# Antibody Fv variants against a YABBY family protein

The target is a plant-specific transcription factor YABBY family protein from Mesangiospermae.

Target sequence: MIYCHNYNHVIPCLHCHPHSYIRMVQHLIERCLLLYMNRQQCVKALAKYASIRPCITITVWRELEKENKDFFEAYFQALSLQAFYGHI

Starting binder, with heavy chain (HC) and light chain (LC) each numbered sequentially: VH: QVQLVQSGAEVKKPGASVKVSCKASGYTFTDHAIEWVRQAPRQGLEWMGEIMLILDLSRLNQKFKDRVTMTRDTSTSTVYMELSSLRSEDTAVYYCARPLYKGDPEYWGQGTLVTVSS VL: DIVMTQTPLSLSVTPGQPASISCRSSQSLDDLENFAVLYWYLHKPGQPPQLLIYEISNRESGVPDRFSGSGSGTDFTLKISRVEAEDVGVYYCMQDSVTSNTFGGGTKVEIK

Computed backbone of the complex, before any changes:
């Protein structure tokens, strides 16, 4: 027996709607990237605001990296410049 | 210059609802979260919840048992906090705040007094 | 929820003397899965609260260096090296975690 406990309209449950759930997680990660979040920051945000378990966010993040290597290489380069520049 | 300007004081009866607004200016509205904190007379600070504007998702203090809703209007750069089924214990000053994020400092609204009288 | 307990409940301090405020959490804030972090606030009468210290020990912009924070696990401390008249108010610790944020009960600081 599978329970969908979220009543916030159109929010899928991993057990009932695994494909839609993963697509939702991917969409939320993409919005976090607009704020230049690294993976740890994104894992924290999705845990706090969407009740998404860190292991799920990490898994979807890794799949996004594999499918979008050039973007994430440029993205991490930009993050490293922010961290270095902000430290100085 | 970052500003958070809240709506004016409210007087309500028990069982009613109140909707307090918080208009943000001086920064890119969706780059930050907005949180709500209240203080009842002679009491400490109490966290009510926070909305992360880029996600349009909230996390709420469970004490309020679904009586609290937080929404945004990006066209007016305004966040709303609505508290329903008001009780006399909900009499408080309600503050909105922009939490610190990536070195950008925290800012607070001026506060909104909500009085619930039986 | 994580309960934050502050001691003392109030302090009377001679200007220029140090003050120390303790905050104890009901569970360790070192749990990486809970993402808990600790903050210190000052609430002066007639003003909104003011963030002093974020992430245990980092001062917010514009906060004087006489304020310092320390601690780990369940035990955290805010120190004021030399209390000044403008430091009067109620000090709160707050934890920020996955489930919810909670404030301590407050510590009132007065000038003697």
């Amino acid at each position: 027996m599978i329970y969908c406990h979220n009543y916030n309209h159109v929010i899928p449950c991993l057990h009932c709607h695994p494909h839609s759930y993963i697509r939702m997680v991917q969409h939320l990660i993409e919005r976090c990237l607009l704020l230049y979040m690294n993976r740890q920051q994104c894992v924290k945000a999705l845990a706090k605001y969407a009740s998404i378990r860190p292991c799920i966010t990490i898994t979807v993040w890794r799949e996004l990296e594999k499918e979008n290597k050039d973007f994430f290489e440029a993205y991490f380069q930009a993050l490293s410049l922010q961290a270095f520049y902000g430290h100085i | 210059q970052v500003q958070l300007v809240q709506s004016g004081a409210e007087v309500k009866k028990p069982g009613a609802s109140v909707k307090v607004s918080c208009k943000a200016s001086g920064y890119t509205f969706t780059d930050h979260a907005i949180e709500w904190v209240r203080q009842a007379p002679r009491q400490g600070l109490e966290w009510m919840g926070e909305i992360m504007l880029i996600l349009d998702l909230s996390r709420l203090n469970q004490k309020f048992k679904d009586r609290v809703t937080m929404t945004r209007d990006t066209s007016t750069s305004t966040v709303y906090m609505e508290l329903s089924s008001l009780r006399s214990e909900d009499t408080a000053v309600y503050y909105c705040a922009r939490p610190l994020y990536k070195g950008d400092p925290e800012y607070w609204g001026q506060g909104t007094l909500v009085t619930v009288s039986s | 929820d994580i309960v934050m307990t502050q001691t003392p409940l109030s302090l009377s301090v001679t200007p220029g003397q140090p003050a120390s405020i303790s905050c104890r959490s009901s569970q360790s804030l070192d749990d990486l899965e809970n993402f808990a972090v600790l903050y210190w606030y000052l609430h002066k009468p007639g003003q909104p609260p003011q963030l002093l210290i974020y992430e245990i020990s980092n001062r917010e912009s514009g906060v004087p260096d006489r304020f310092s924070g320390s601690g780990s696990g369940t035990d955290f401390t805010l120190k004021i090296s030399r209390v000044e008249a403008e430091d009067v108010g109620v000090y709160y610790c707050m934890q920020d975690s996955v489930t919810s944020n909670t404030f301590g009960g407050g510590t009132k600081v007065e000038i003697k």

All structures and binding outcomes here are computed rather than measured.

## The contacts around target K48

Q: Would the LC V98F variant be preferred over the starting design for engaging the target?

A: No, the starting design is predicted to bind far better and remains the running best. LC V98, in CDR-L3, rests against target A47 and K48. With phenylalanine there, the complex cannot be modelled reliably, perhaps because the ring needs more room than valine.

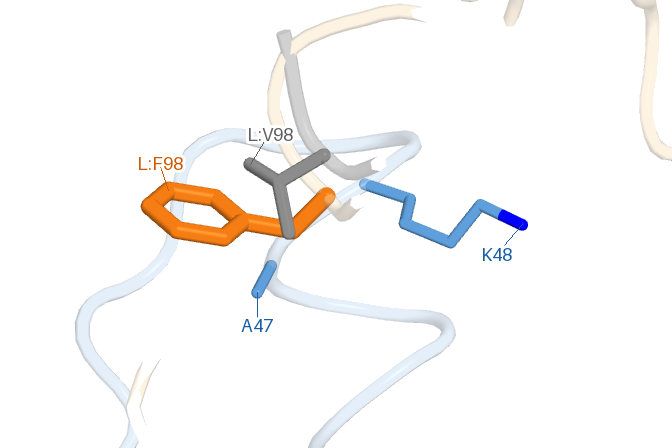
LC V98F beside target A47 and K48, with the old side chain gray, the new one orange and target residues blue. Only one of the repeated predictions is pictured each time, with dashes for its possible hydrogen bonds; the discussion ignores those that don't recur across predictions.

Q: What's the likely effect of LC V98W?

A: Likely a large loss in predicted binding. Tryptophan is bulkier still, and again no dependable binding arrangement emerges. Both aromatic replacements suggest that space beside target A47 and K48 is limited.

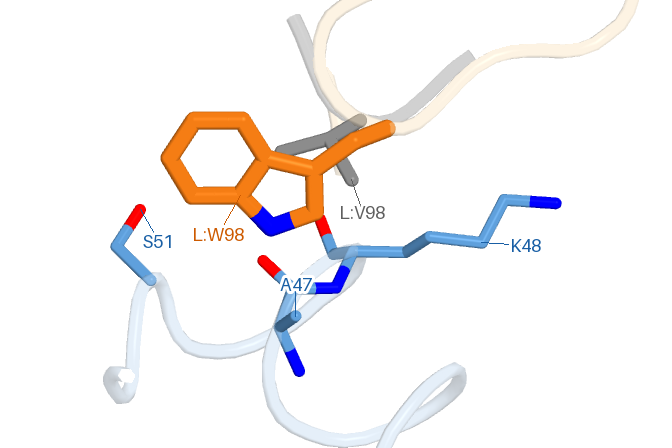
LC V98W with target A47, K48 and S51.

Q: Does LC D96R hurt binding?

A: Yes, it is predicted to hurt badly. LC D96, also in CDR-L3, forms a salt bridge with target K48, whereas the arginine variant's placement is uncertain. Reversing the charge plausibly turns attraction into repulsion.

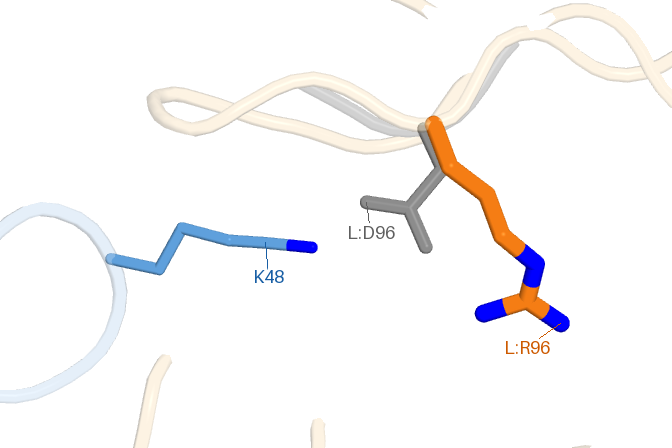
LC D96R, laid onto the earlier design's pose, near target K48.

Q: Does the HC R59E variant bind less well than the running best?

A: Yes, far less well in the prediction. HC R59, in CDR-H2, lies against target K48 and Y49 despite sharing the lysine's positive charge. Glutamate looks like a better electrostatic match, yet gives no trustworthy complex. The arginine's packing may matter more than the repulsion.

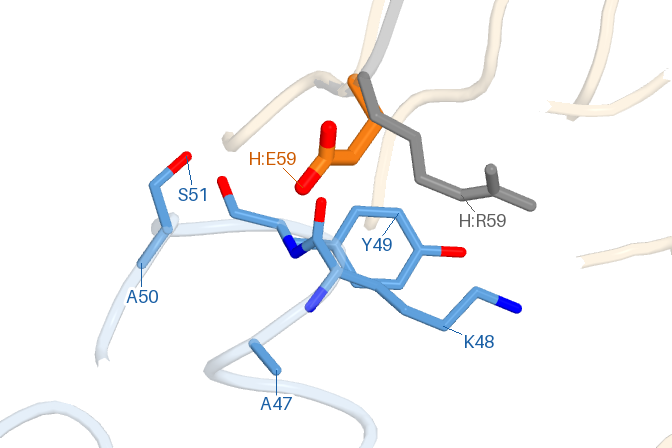
HC R59E, overlaid on the earlier design's pose, with target A47 through S51.

## The target helices and the loops facing them

Q: In what direction, if any, would HC I54E move binding?

A: Predicted binding stays about where it is, so isoleucine is kept. At this CDR-H2 position, both residues touch target R31 and L35 and make a backbone hydrogen bond to R31. Glutamate adds a salt bridge to that arginine.

Elsewhere, HC K102 gains contact with target Y36 and a hydrogen bond to target Q41, but loses its hydrogen bond to the backbone of target L35. HC D31 also parts from that leucine. The gains and losses may cancel.

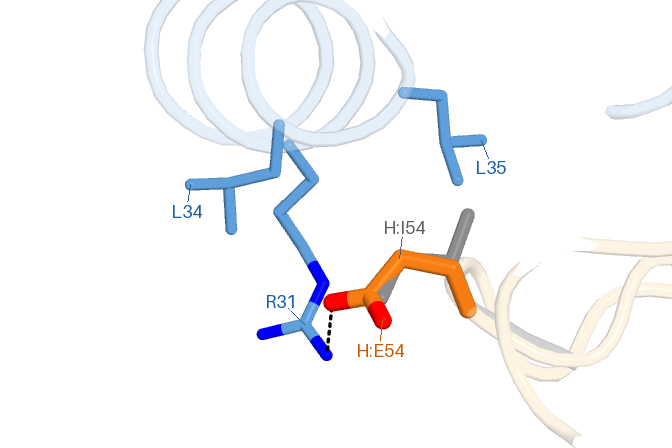
HC I54E with target R31, L34 and L35.

Q: If the binder carried LC V37T, would its binding get stronger?

A: Yes, it is predicted to strengthen, and this variant becomes the running best. LC V37, in CDR-L1, only grazes target K44, and the similarly sized but more polar threonine has no lasting contact with the target. The contacts do not explain the gain.

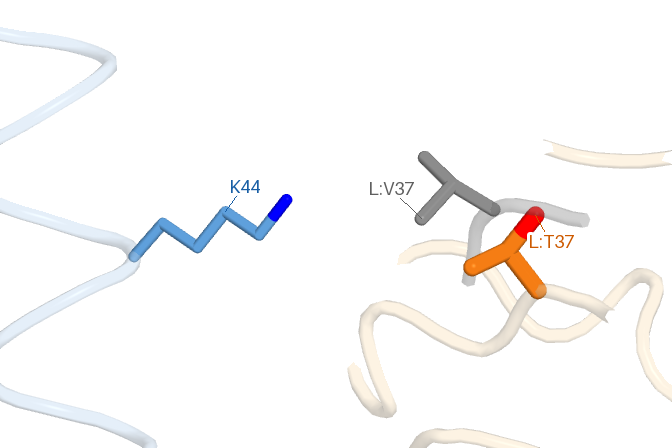
LC V37T near target K44.

Q: Would the HC I54S variant be preferred over the running best?

A: No, the running best is expected to bind better. Serine still touches target L35 but gives up both the packing and the backbone hydrogen bond with target R31. HC D31 also loses target L35, and HC L55 loses target L28. Since glutamate is tolerated here, serine's small size is a likelier cause than its polarity.

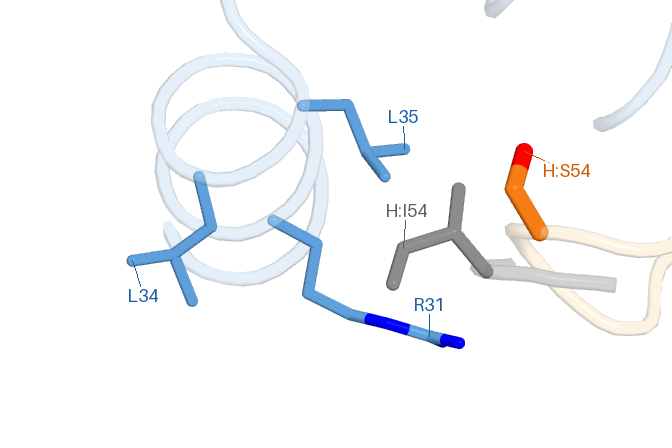
HC I54S with target R31, L34 and L35.

Q: What's the likely effect of HC L57D?

A: A steep fall in computed binding. HC L57, in CDR-H2, sits against target L28, Y49 and A50, and the aspartate variant finds no convincing fit. This largely nonpolar patch probably offers little to offset the cost of burying a charge.

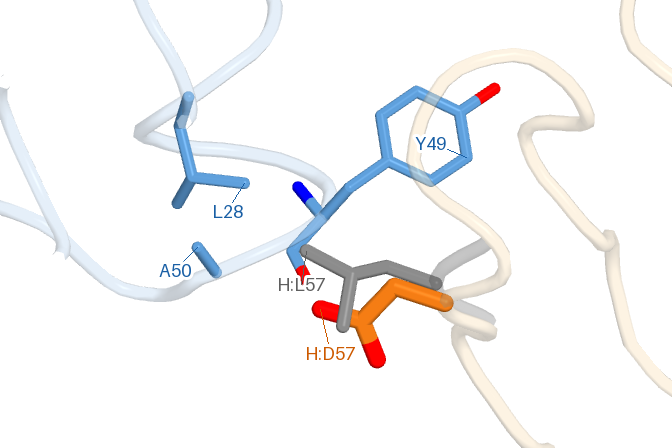
HC L57D, laid onto the earlier design's pose, with target L28, Y49 and A50.

Q: Does LC D96E hurt binding?

A: Yes, modelled binding suffers greatly. Glutamate keeps the salt bridge to target K48 and also presses against that lysine, while HC L55 picks up contact with target Y49. These contacts do not account for the loss, though the extra methylene may be hard to accommodate.

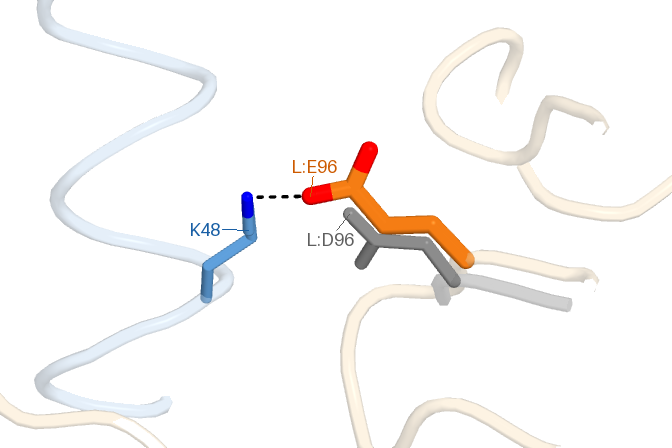
LC D96E beside target K48.

Q: Does the HC L55F variant bind less well than the running best?

A: No, it is predicted to bind better, and the replacement joins LC V37T in the running best. Leucine at this CDR-H2 position reaches only target L28, while phenylalanine nestles among target L28, R31, C32, A45, L46 and Y49. The ring appears to fill a largely hydrophobic pocket between helical segments. A close approach between the positive charges of HC R72 and target R31 also disappears, which may help.

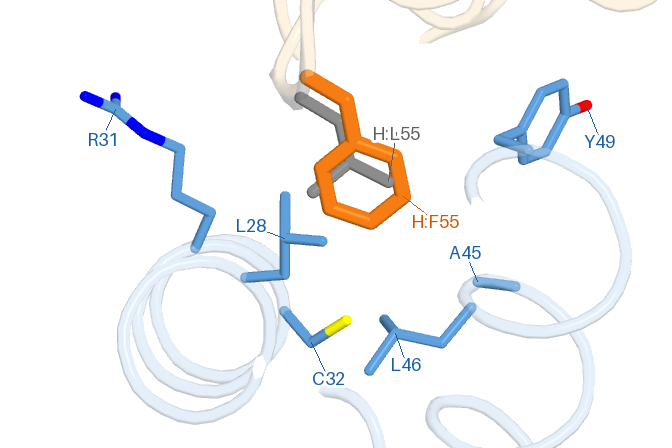
HC L55F among target L28, R31, C32, A45, L46 and Y49.

Q: In what direction, if any, would HC S58A move binding?

A: In neither direction, by the prediction, so serine stays. Both residues merely brush target Y49 from CDR-H2, which suggests that the hydroxyl contributes little to the interface.

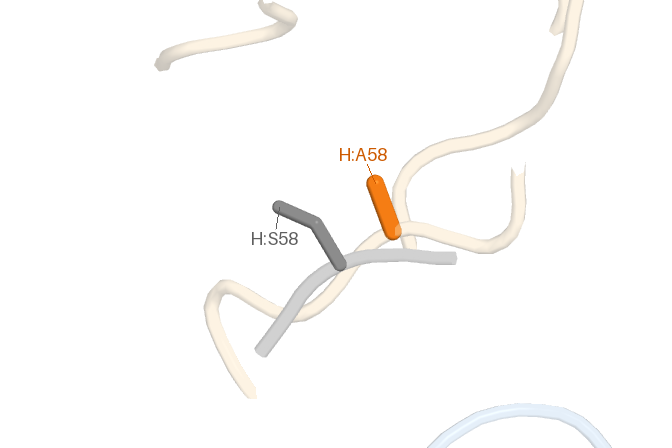
HC S58A, with no target residue close enough to be drawn.

Q: If the binder carried HC L57F, would its binding get stronger?

A: No, it is expected to weaken sharply. In the running best, leucine touches target Y49 and A50, and phenylalanine keeps both while adding target L28. The contacts alone leave the loss unexplained. One possibility is that a second ring fits poorly near HC F55.

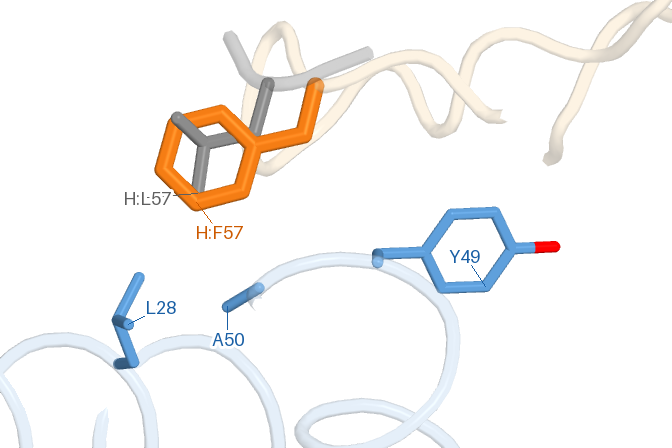
HC L57F with target L28, Y49 and A50.

## The target loop, the pocket and the light-chain side

Q: Would the HC Y101F variant be preferred over the running best?

A: Yes, its computed binding is better, and this step is carried forward alongside LC V37T and HC L55F. The CDR-H3 tyrosine leans on target M37, while phenylalanine contacts both target M37 and L35. Removing the hydroxyl may let the ring settle more comfortably against these nonpolar side chains.

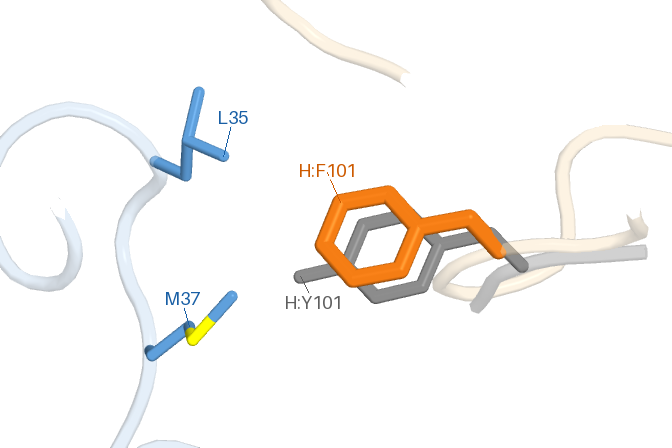
HC Y101F with target L35 and M37.

Q: What's the likely effect of HC F55Q?

A: Likely a major loss in predicted binding. Of the pocket residues surrounding the phenylalanine, glutamine touches only target R31, and HC L57 also loses target A50. A flexible polar amide seems a poor substitute for a broad hydrophobic ring.

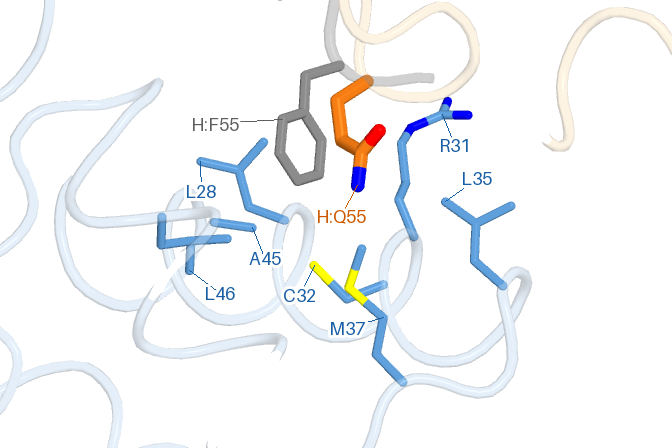
HC F55Q with target residues including L28, R31, C32, A45 and L46.

Q: Does LC L32E hurt binding?

A: No, modelled binding is essentially unchanged, and the running best keeps leucine. Neither residue at this CDR-L1 position holds a persistent contact with the target, which probably explains why the added charge matters so little.

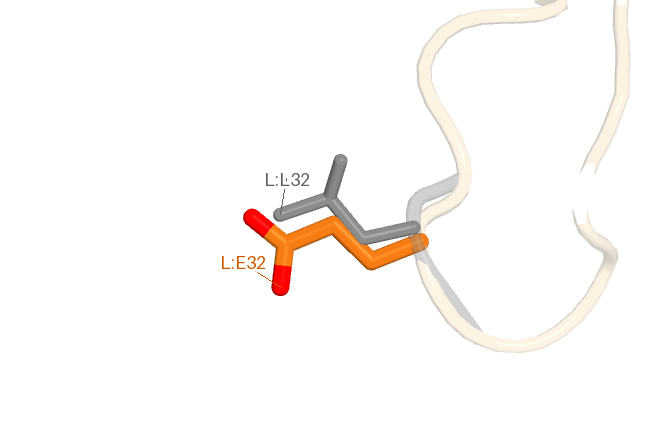
LC L32E, with no target residue near enough to be shown.

Q: Does the LC D96Y variant bind less well than the running best?

A: Yes, it is predicted to bind far less well. Tyrosine cannot form aspartate's salt bridge to target K48, and the variant has no well-defined position on the target. Taken with arginine and glutamate, this step suggests that the site needs both a negative charge and a short side chain.

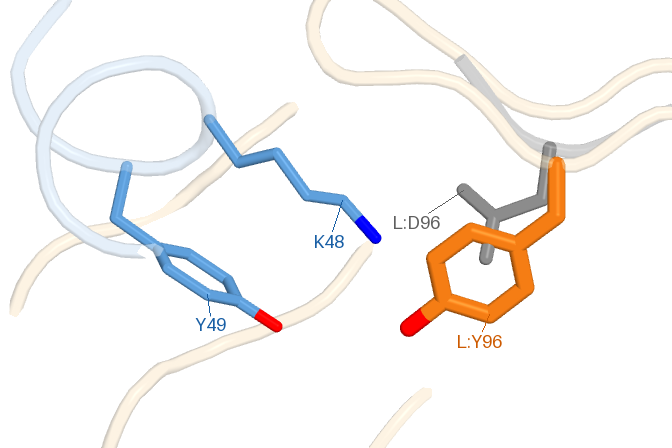
LC D96Y, overlaid on the earlier design's pose, with target K48 and Y49.

## The whole interface

The best design overall carries HC L55F/Y101F and LC V37T, and is predicted to bind far better than the starting design.

Its sequence: VH: QVQLVQSGAEVKKPGASVKVSCKASGYTFTDHAIEWVRQAPRQGLEWMGEIMLIFDLSRLNQKFKDRVTMTRDTSTSTVYMELSSLRSEDTAVYYCARPLFKGDPEYWGQGTLVTVSS VL: DIVMTQTPLSLSVTPGQPASISCRSSQSLDDLENFATLYWYLHKPGQPPQLLIYEISNRESGVPDRFSGSGSGTDFTLKISRVEAEDVGVYYCMQDSVTSNTFGGGTKVEIK

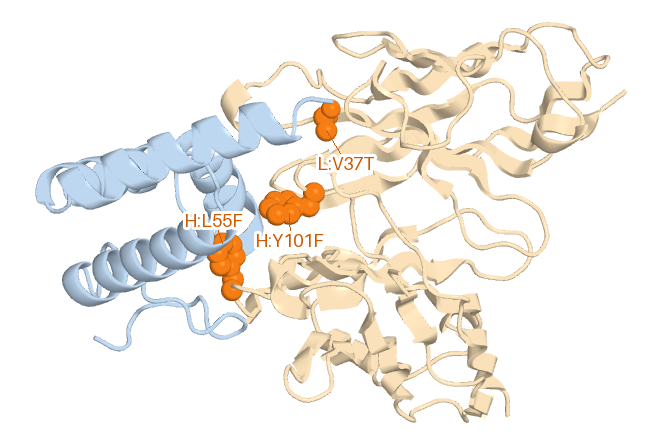
The final complex, with the target pale blue, the binder pale orange and side chains that differ from the start as orange spheres.

Q: What does this target want from a binder?

A: The predictions favor well-fitted hydrophobic side chains on the heavy chain: phenylalanine at HC 55 in the pocket between the target's helical segments, phenylalanine at HC 101 against target L35 and M37, and leucine at HC 57 against target Y49 and A50. HC 54 appears to need enough side chain to lie along target R31, as isoleucine and glutamate both do.

Around target K48, they favor aspartate at LC 96, compact valine at LC 98 and arginine over glutamate at HC 59. Threonine is preferred to valine at LC 37, for reasons the contacts leave open.

Other modelled contacts are untested by replacement. HC E50 and M52 meet target Y49, HC D31 meets target L35, HC K102 holds target Y36, and LC F35 covers target V43, K44, A47 and P54.

The predictions argue against aromatic bulk at LC 98 or HC 57, aspartate at HC 57, glutamine at HC 55, serine at HC 54, and even the conservative glutamate at LC 96. Extra contacts or better-matched charges alone do not ensure a predicted gain, so size and shape appear to matter as well.